Q: The target is the phage gp6-like head-tail connector protein from Paucilactobacillus: MADQALKNADLVQQLKTKLRIFHNVDDQRLDRMIEVSKQVIARDTGYEEIDDPKFIELVLERCRYDYNDSLEFFNANFQSNLLSLSLDGYVPSEEGETDGD

The starting nanobody, numbered sequentially along its chain, is: EVQLVESGGGLVQAGGFLRLSCELRGSTLSDEIMAWFRQAPGKEREFVAGMLPDGTKYEFVKGRFTISRDNAKSTVYLQMSSLKPEDTAIYFCARVEIGTSRGSFGLKFYWGRGTQVTVSS

A model of the two together, with the target as the first chain:
């Protein structure tokens, strides 16, 4: 556990700054939260540019909400950002989703 | 059943303007998230503009395309100005549903048939 390299070392540091954490005790936990948040946001929005600042910002905000036991409010509070990202990254899944008839 | 009926497309010279209309039938427009997308030849469909029920707007063609709605007429509009040849595309109206499940976020799109806009130089 303590010997495993972080997958998201840079983002863990950014997240710690956002949370005002000055120690390394939680680094593995924060790394796992970042991984989960990346996967959830990418799947939910279809956005593929995972290094894009607007995607990263949402990942970090989701982690902040998760860290503060407020995750149930994230989607509602960031609905506009999630909607914007989803629309920008939109890829049609099937023909025939037309309400025209 | 819910229907989307687009109109207003056509051929226009560069620098011109068009107003696209999308009538929502079988549902209450004031409760819906509505959007315009476009698809140019050889390109993927891309978002142009959207509007939430509360009037919040998302307009990705800055300064040139404006979305609006008239709830009494059950119609959403895309006002297009300063048109350029690169705006040539099929423009689609969509009704958008936001789904949340197990803390997930997702969109589902219900598309109109589209209306062709051609901008000549």
């Amino acid at each position: 556990m303590a010997d495993q390299a972080l997958k998201n070392a840079d983002l863990v540091q950014q997240l710690k700054t956002k949370l005002r954490i000055f120690h390394n005790v939680d680094d593995q936990r924060l790394d796992r939260m970042i991984e989960v948040s990346k996967q959830v946001i990418a799947r939910d929005t279809g956005y593929e540019e995972i290094d894009d600042p607007k995607f990263i910002e949402l990942v970090l905000e989701r982690c902040r909400y998760d860290y503060n036991d407020s995750l149930e409010f994230f989607n509602a509070n960031f609905q506009s950002n999630l909607l914007s990202l989803s629309l920008d990254g939109y890829v049609p899944s099937e023909e025939g989703e037309t309400d025209g008839d | 059943e819910v229907q989307l009926v687009e109109s207003g497309g056509g051929l226009v010279q560069a620098g011109g303007f068009l107003r696209l209309s999308c009538e929502l039938r079988g549902s209450t427009l004031s409760d819906e998230i509505m959007a315009w997308f476009r698809q140019a030849p050889g390109k993927e469909r891309e978002f142009v503009a959207g509007m939430l029920p509360d009037g919040t707007k998302y307009e990705f063609v800055k300064g040139r395309f404006t979305i609006s709605r008239d709830n009494a007429k059950s119609t959403v509009y895309l006002q297009m100005s300063s048109l350029k040849p690169e705006d040539t595309a099929i423009y689609f109206c969509a009704r958008v549903e936001i789904g949340t499940s197990r803390g997930s976020f997702g969109l589902k799109f219900y598309w109109g048939r589209g209306t062709q806009v051609t901008v000549s130089s």

A: All structures and binding changes here are computed, and none is confirmed by measurement.

Q: How does predicted affinity change with Gly103Tyr in CDR3, where the starting nanobody has no reliable placement on the target?

A: It rises, making this variant the parent. Tyr103 only grazes target Val40, Arg43, Asp44 and Asn75, so replacing flexible glycine may help mainly by steadying the loop.

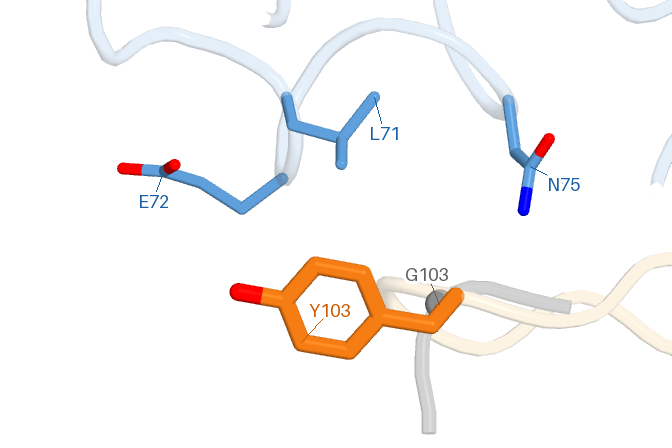
Gly103Tyr near target Leu71, Glu72 and Asn75, with the old residue gray, the new orange and the target blue. Each close-up shows one of several predicted models, with close polar atoms joined by dashes; only those that persist from model to model count as bonds in the text.

Q: In CDR3, Ile98 rests against target Gln79, Arg102 meets Glu72, and Ser104's backbone hydrogen-bonds to Asn75. Does Ile98Pro with Arg102Lys and Ser104Glu gain or lose affinity?

A: Predicted affinity drops sharply, and no dependable pose remains. Proline might distort the loop, or glutamate repel this acidic surface, but neither is isolated.

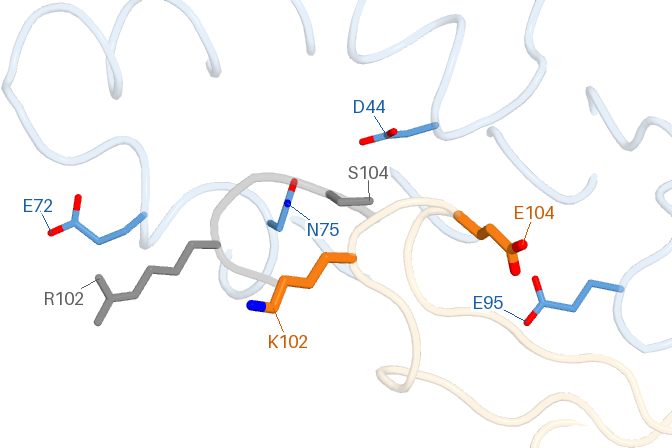
Arg102Lys and Ser104Glu overlaid on the parent's pose, near target Asp44, Glu72 and Asn75.

Q: CDR2's Leu52 touches target Leu83. Is Leu52Arg a stronger or weaker binder?

A: A much weaker one in prediction, with no convincing placement. Long, positively charged arginine probably fits poorly beside that leucine.

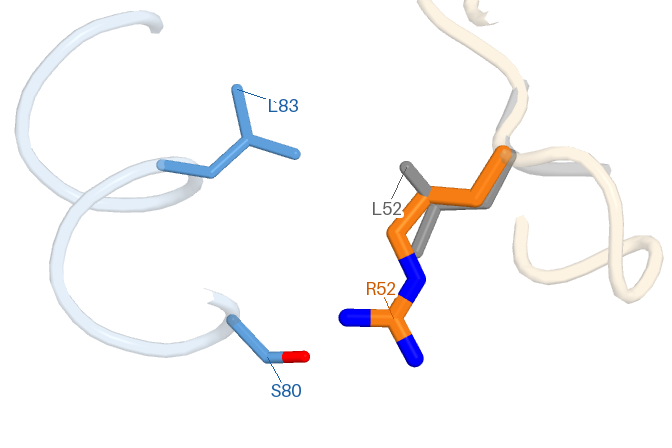
Leu52Arg overlaid on the parent's pose, near target Ser80 and Leu83.

Q: CDR3's Phe105 lies against target Asp44, Gln79, Leu82 and Leu83, its backbone hydrogen-bonding to Asp44. What does Phe105Tyr do?

A: Predicted affinity falls steeply, and the pose becomes uncertain. This largely hydrophobic spot may lack room or a partner for the hydroxyl.

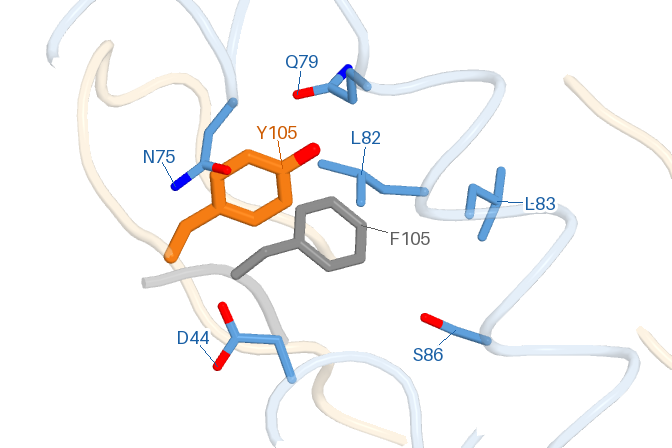
Phe105Tyr overlaid on the parent's pose, near target Asp44, Leu82 and Leu83.

Q: CDR3's Thr100 contacts target Asn75. Does Thr100Gln gain or lose affinity?

A: It gains predicted affinity and becomes the parent. Gln100 keeps that contact, and binder Leu107 now reaches target Leu87. The longer polar side chain may seat the loop better.

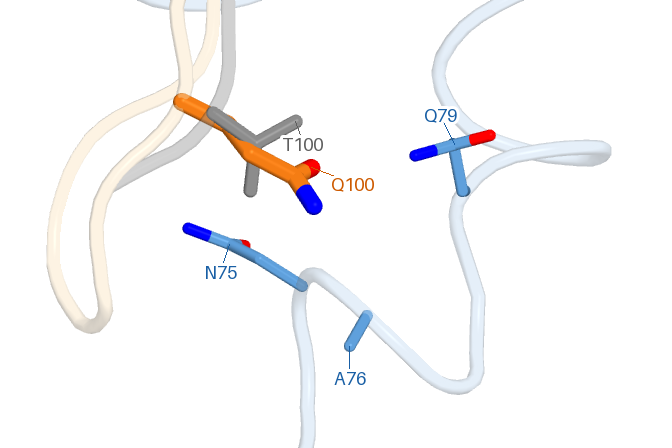
Thr100Gln near target Asn75, Ala76 and Gln79.

Q: Besides Phe105's hold on target Asp44, Leu82 and Leu83, CDR3's Leu107 touches Leu83, Ser86 and Leu87, and Lys108 touches Thr98. Is Phe105Tyr with Leu107Ile and Lys108His stronger or weaker?

A: Far weaker in prediction, without a credible pose. Phe105Tyr alone was similarly damaging, so this says little about the other mutations.

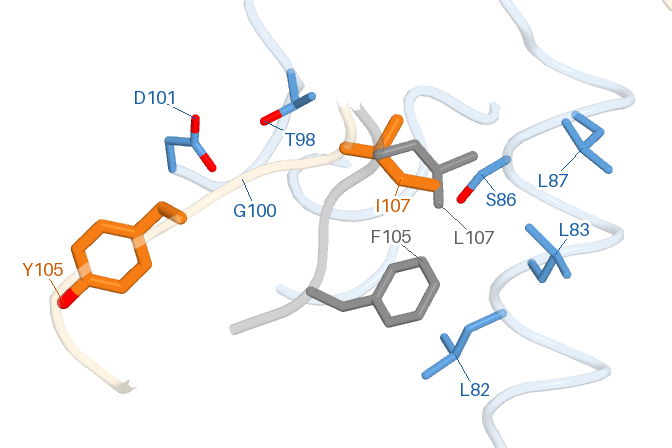
Phe105Tyr and Leu107Ile overlaid on the parent's pose, near target Leu82, Leu83 and Leu87.

Q: Binder Arg102 meets target Glu72, Tyr103 now leans on Leu71, and Ser104's backbone bonds to Asn75. What follows from Arg102Lys, Tyr103Ile and Ser104Lys?

A: Predicted affinity falls. The lysines preserve those contacts and binder Trp111 gains target Glu97, but Ile103 leaves Leu71, merely brushing Asp44 and Asn75. Losing the ring may contribute, though the mutations are not separated.

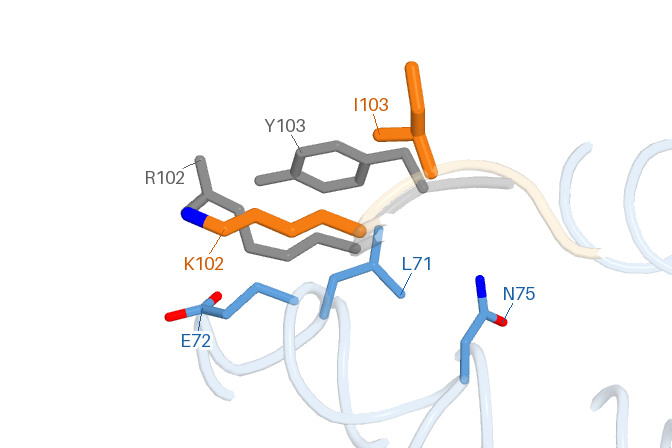
Arg102Lys and Tyr103Ile near target Leu71, Glu72 and Asn75.

Q: Does Arg102Pro alone, at the contact with target Glu72, gain or lose affinity?

A: It gains predicted affinity and is carried forward. Pro102 still touches Glu72, so positive charge appears unnecessary here. Proline may stiffen the loop in a useful shape.

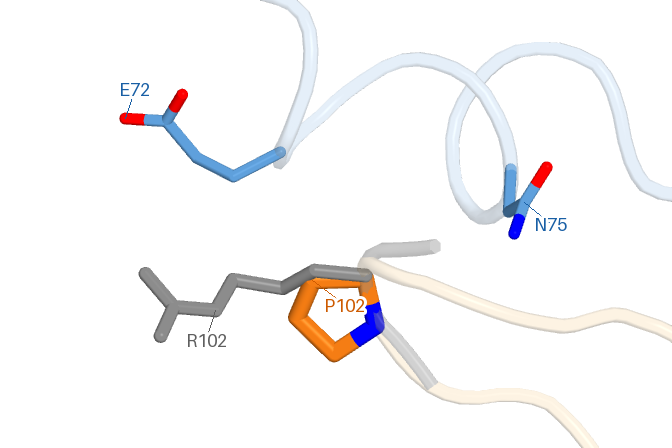
Arg102Pro near target Glu72 and Asn75.

Q: CDR2's Tyr58 sits against target Ser84. Is Tyr58Leu stronger or weaker?

A: Neither; it is predicted to bind about equally, and the parent stays. Leu58 only skims target Leu83 and Leu87, while framework Phe37 gains contact with Leu87, perhaps compensating.

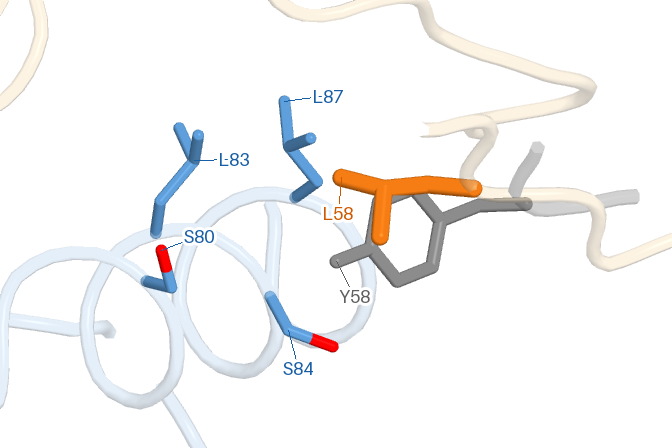
Tyr58Leu near target Ser80, Leu83, Ser84 and Leu87.

Q: In CDR3, Ser101's backbone bonds to target Asn75, Tyr103 here grazes Arg43 and Asn75, and Phe109 covers Leu87 and Tyr90. What happens with Ser101Thr, Tyr103Ala and Phe109Glu?

A: Predicted affinity plunges, leaving no reliable pose. Putting charge against a hydrophobic patch makes Phe109Glu a plausible culprit, although the other mutations may contribute.

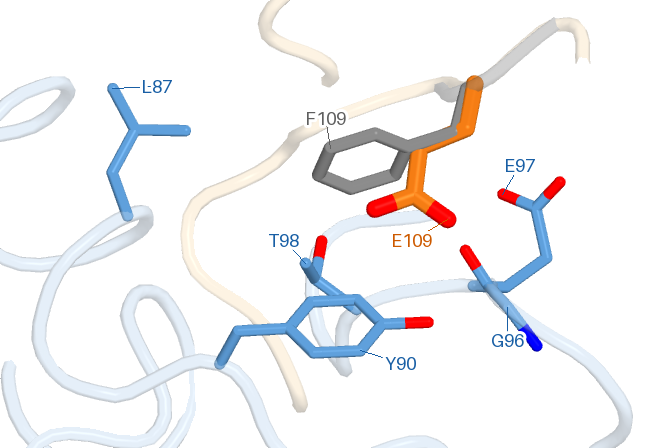
Phe109Glu overlaid on the parent's pose, near target Leu87 and Tyr90.

Q: CDR2's Asp54 and Lys57 make no lasting target contact, while Gln100 touches Asn75. Does Asp54Ala with Lys57Ile and Gln100Gly gain or lose affinity?

A: It loses predicted affinity. None of the new residues holds a contact. Glycine gives up target Asn75 and may loosen CDR3, a likely but unisolated cause.

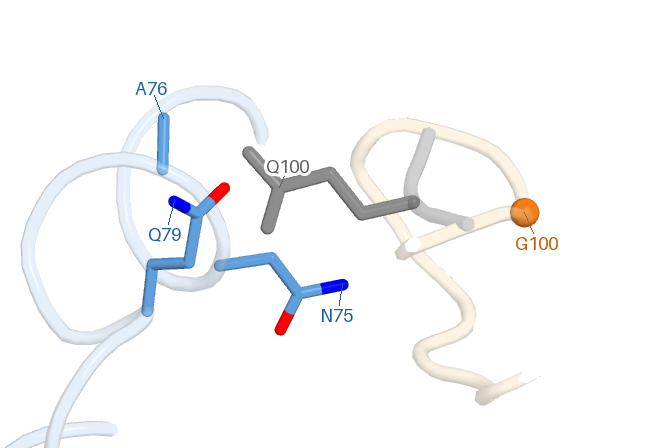
Gln100Gly near target Asn75, Ala76 and Gln79.

Q: Is Phe105Leu, replacing the ring against target Asp44, Leu82 and Leu83, stronger or weaker?

A: Much weaker in prediction, with no settled placement. Hydrophobicity alone seems insufficient; the ring's size and shape probably matter.

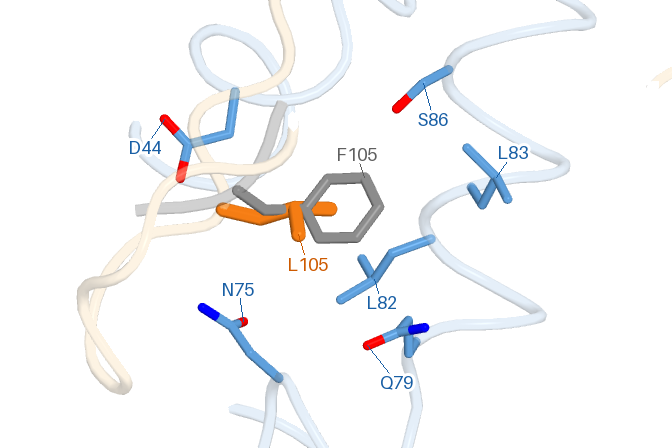
Phe105Leu near target Asp44, Leu82 and Leu83.

Q: Binder Lys57 and CDR3's Val96 lack steady target contacts, and Ser101's backbone bonds to Asn75. What do Lys57Ile, Val96Ile and Ser101Thr do?

A: Predicted affinity rises, giving a new parent. Thr101 keeps the bond, Ile96 lightly touches target Leu87 and Ile57 stays clear, while binder Leu107 and Phe109 lose Leu87. These contacts do not explain the gain.

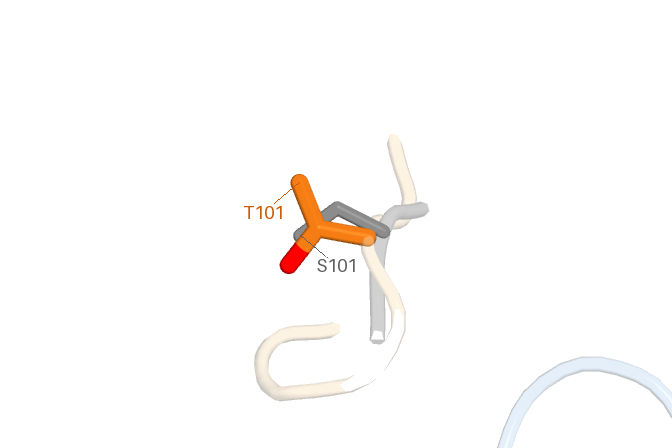
Ser101Thr, with no target residue close enough to draw.

Q: Binder Asp54 has no persistent target contact. Does Asp54Ala alone gain or lose affinity?

A: Neither; predicted affinity is essentially conserved, and the parent stays. Alanine also makes no contact, suggesting the earlier combined loss arose elsewhere.

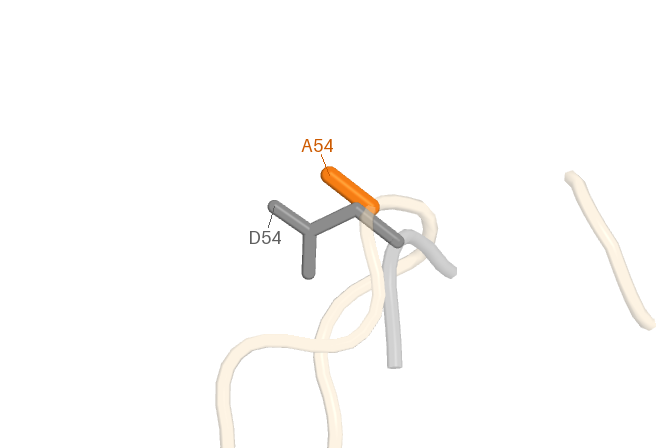
Asp54Ala, with no target residue close enough to draw.

Q: Is Phe105Asn, at the contact with target Asp44, Leu82 and Leu83, stronger or weaker?

A: Far weaker in prediction, and without a trustworthy pose. A small polar amide probably cannot replace the ring against those leucines.

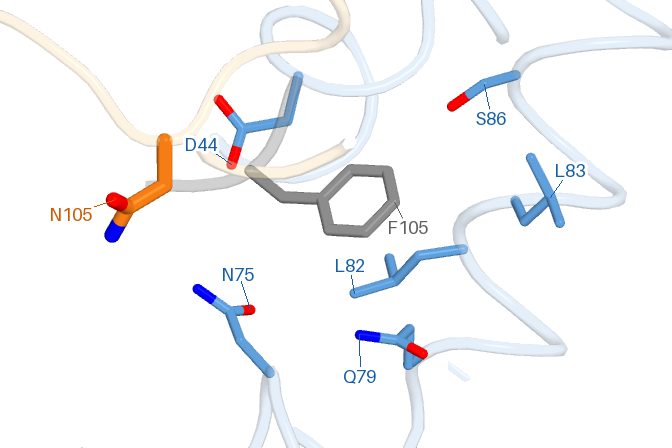
Phe105Asn overlaid on the parent's pose, near target Asp44, Leu82 and Leu83.

Q: CDR1's Ile33 grazes target Leu83, Leu52 rests against it, and CDR3's Gly99 has no steady contact. What comes of Ile33Thr, Leu52Asp and Gly99Leu?

A: Predicted affinity rises, and this becomes the parent. Thr33 still grazes Leu83, while Asp52 and Leu99 hold no contact. Binder Tyr58 gains target Ser80 and Leu83, and Phe37 gains Leu87. The binder may settle differently, though no single mutation earns the credit. Leu52's contact appears dispensable, so arginine's problem there may have been bulk or positive charge.

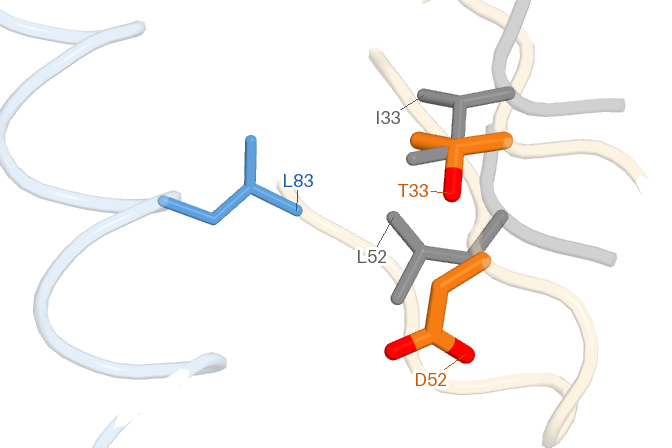
Leu52Asp and Ile33Thr near target Leu83.

Q: Binder Tyr58 now spans target Ser80, Leu83, Ser84 and Leu87. Does Tyr58Phe gain or lose affinity?

A: Neither; predicted affinity holds about steady, and tyrosine stays. Phenylalanine keeps the same contacts, suggesting the hydroxyl adds little.

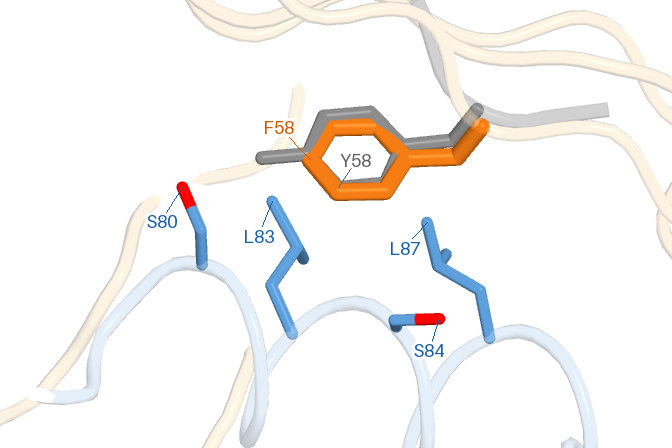
Tyr58Phe near target Ser80, Leu83, Ser84 and Leu87.

Q: Phe105 still engages target Asp44, Leu82 and Leu83. Is Phe105Leu stronger or weaker in this parent?

A: Weaker in prediction, though this time a pose survives. Leu105 keeps Asp44 and Leu82 but misses Leu83. Binder Gln100 adds contact and a hydrogen bond with target Ala76's backbone, and Tyr103's backbone bonds to Arg43, but these apparently cannot make up for the ring.

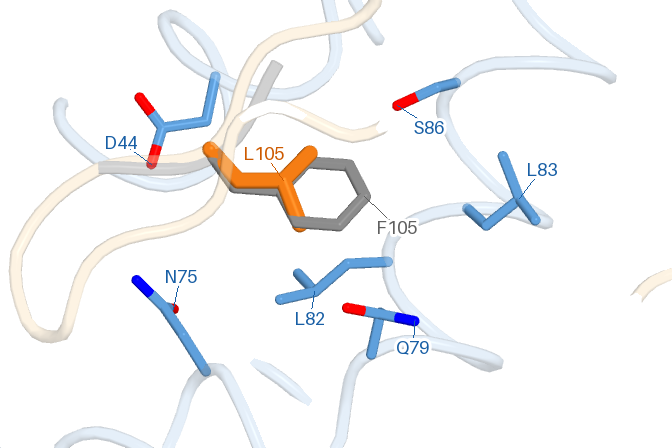
Phe105Leu near target Asp44, Leu82 and Leu83.

Q: Which design is best overall?

A: The current parent, predicted to bind far better than the start, with a well-defined interface. It carries Ile33Thr, Leu52Asp, Lys57Ile, Val96Ile, Gly99Leu, Thr100Gln, Ser101Thr, Arg102Pro and Gly103Tyr: EVQLVESGGGLVQAGGFLRLSCELRGSTLSDETMAWFRQAPGKEREFVAGMDPDGTIYEFVKGRFTISRDNAKSTVYLQMSSLKPEDTAIYFCARIEILQTPYSFGLKFYWGRGTQVTVSS

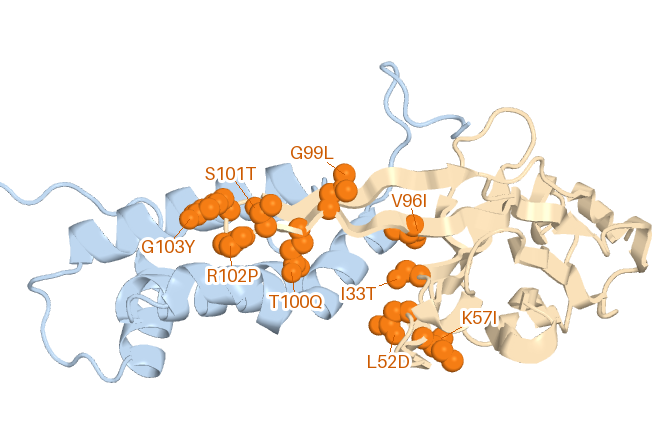
The final complex, with the target pale blue, the binder pale orange and mutated side chains as orange spheres.

Q: What does this target want from a binder?

A: The predictions favor hydrophobic cover for the target's helical patch of Leu82, Leu83 and Leu87, plus neighboring Tyr90. Binder Phe105 is central, also bonding through its backbone to target Asp44. Leu107, Phe109, Tyr58 and framework Phe37, Phe47 and Trp111 extend that cover, and position 58 tolerates other hydrophobic side chains. At the edge, framework Arg45 forms a salt bridge with target Asp99.

They also favor an apparently steadier CDR3, with Gln100, Pro102 and Tyr103, while Ile98 meets target Gln79 and the backbones of Thr101 and Ser104 bond to Asn75. They disfavor tyrosine, leucine or asparagine at binder position 105 and arginine at 52. Proline at 98, glycine at 100, smaller residues at 103 and charge at 104 or 109 are also suspect, though these appear only in combinations.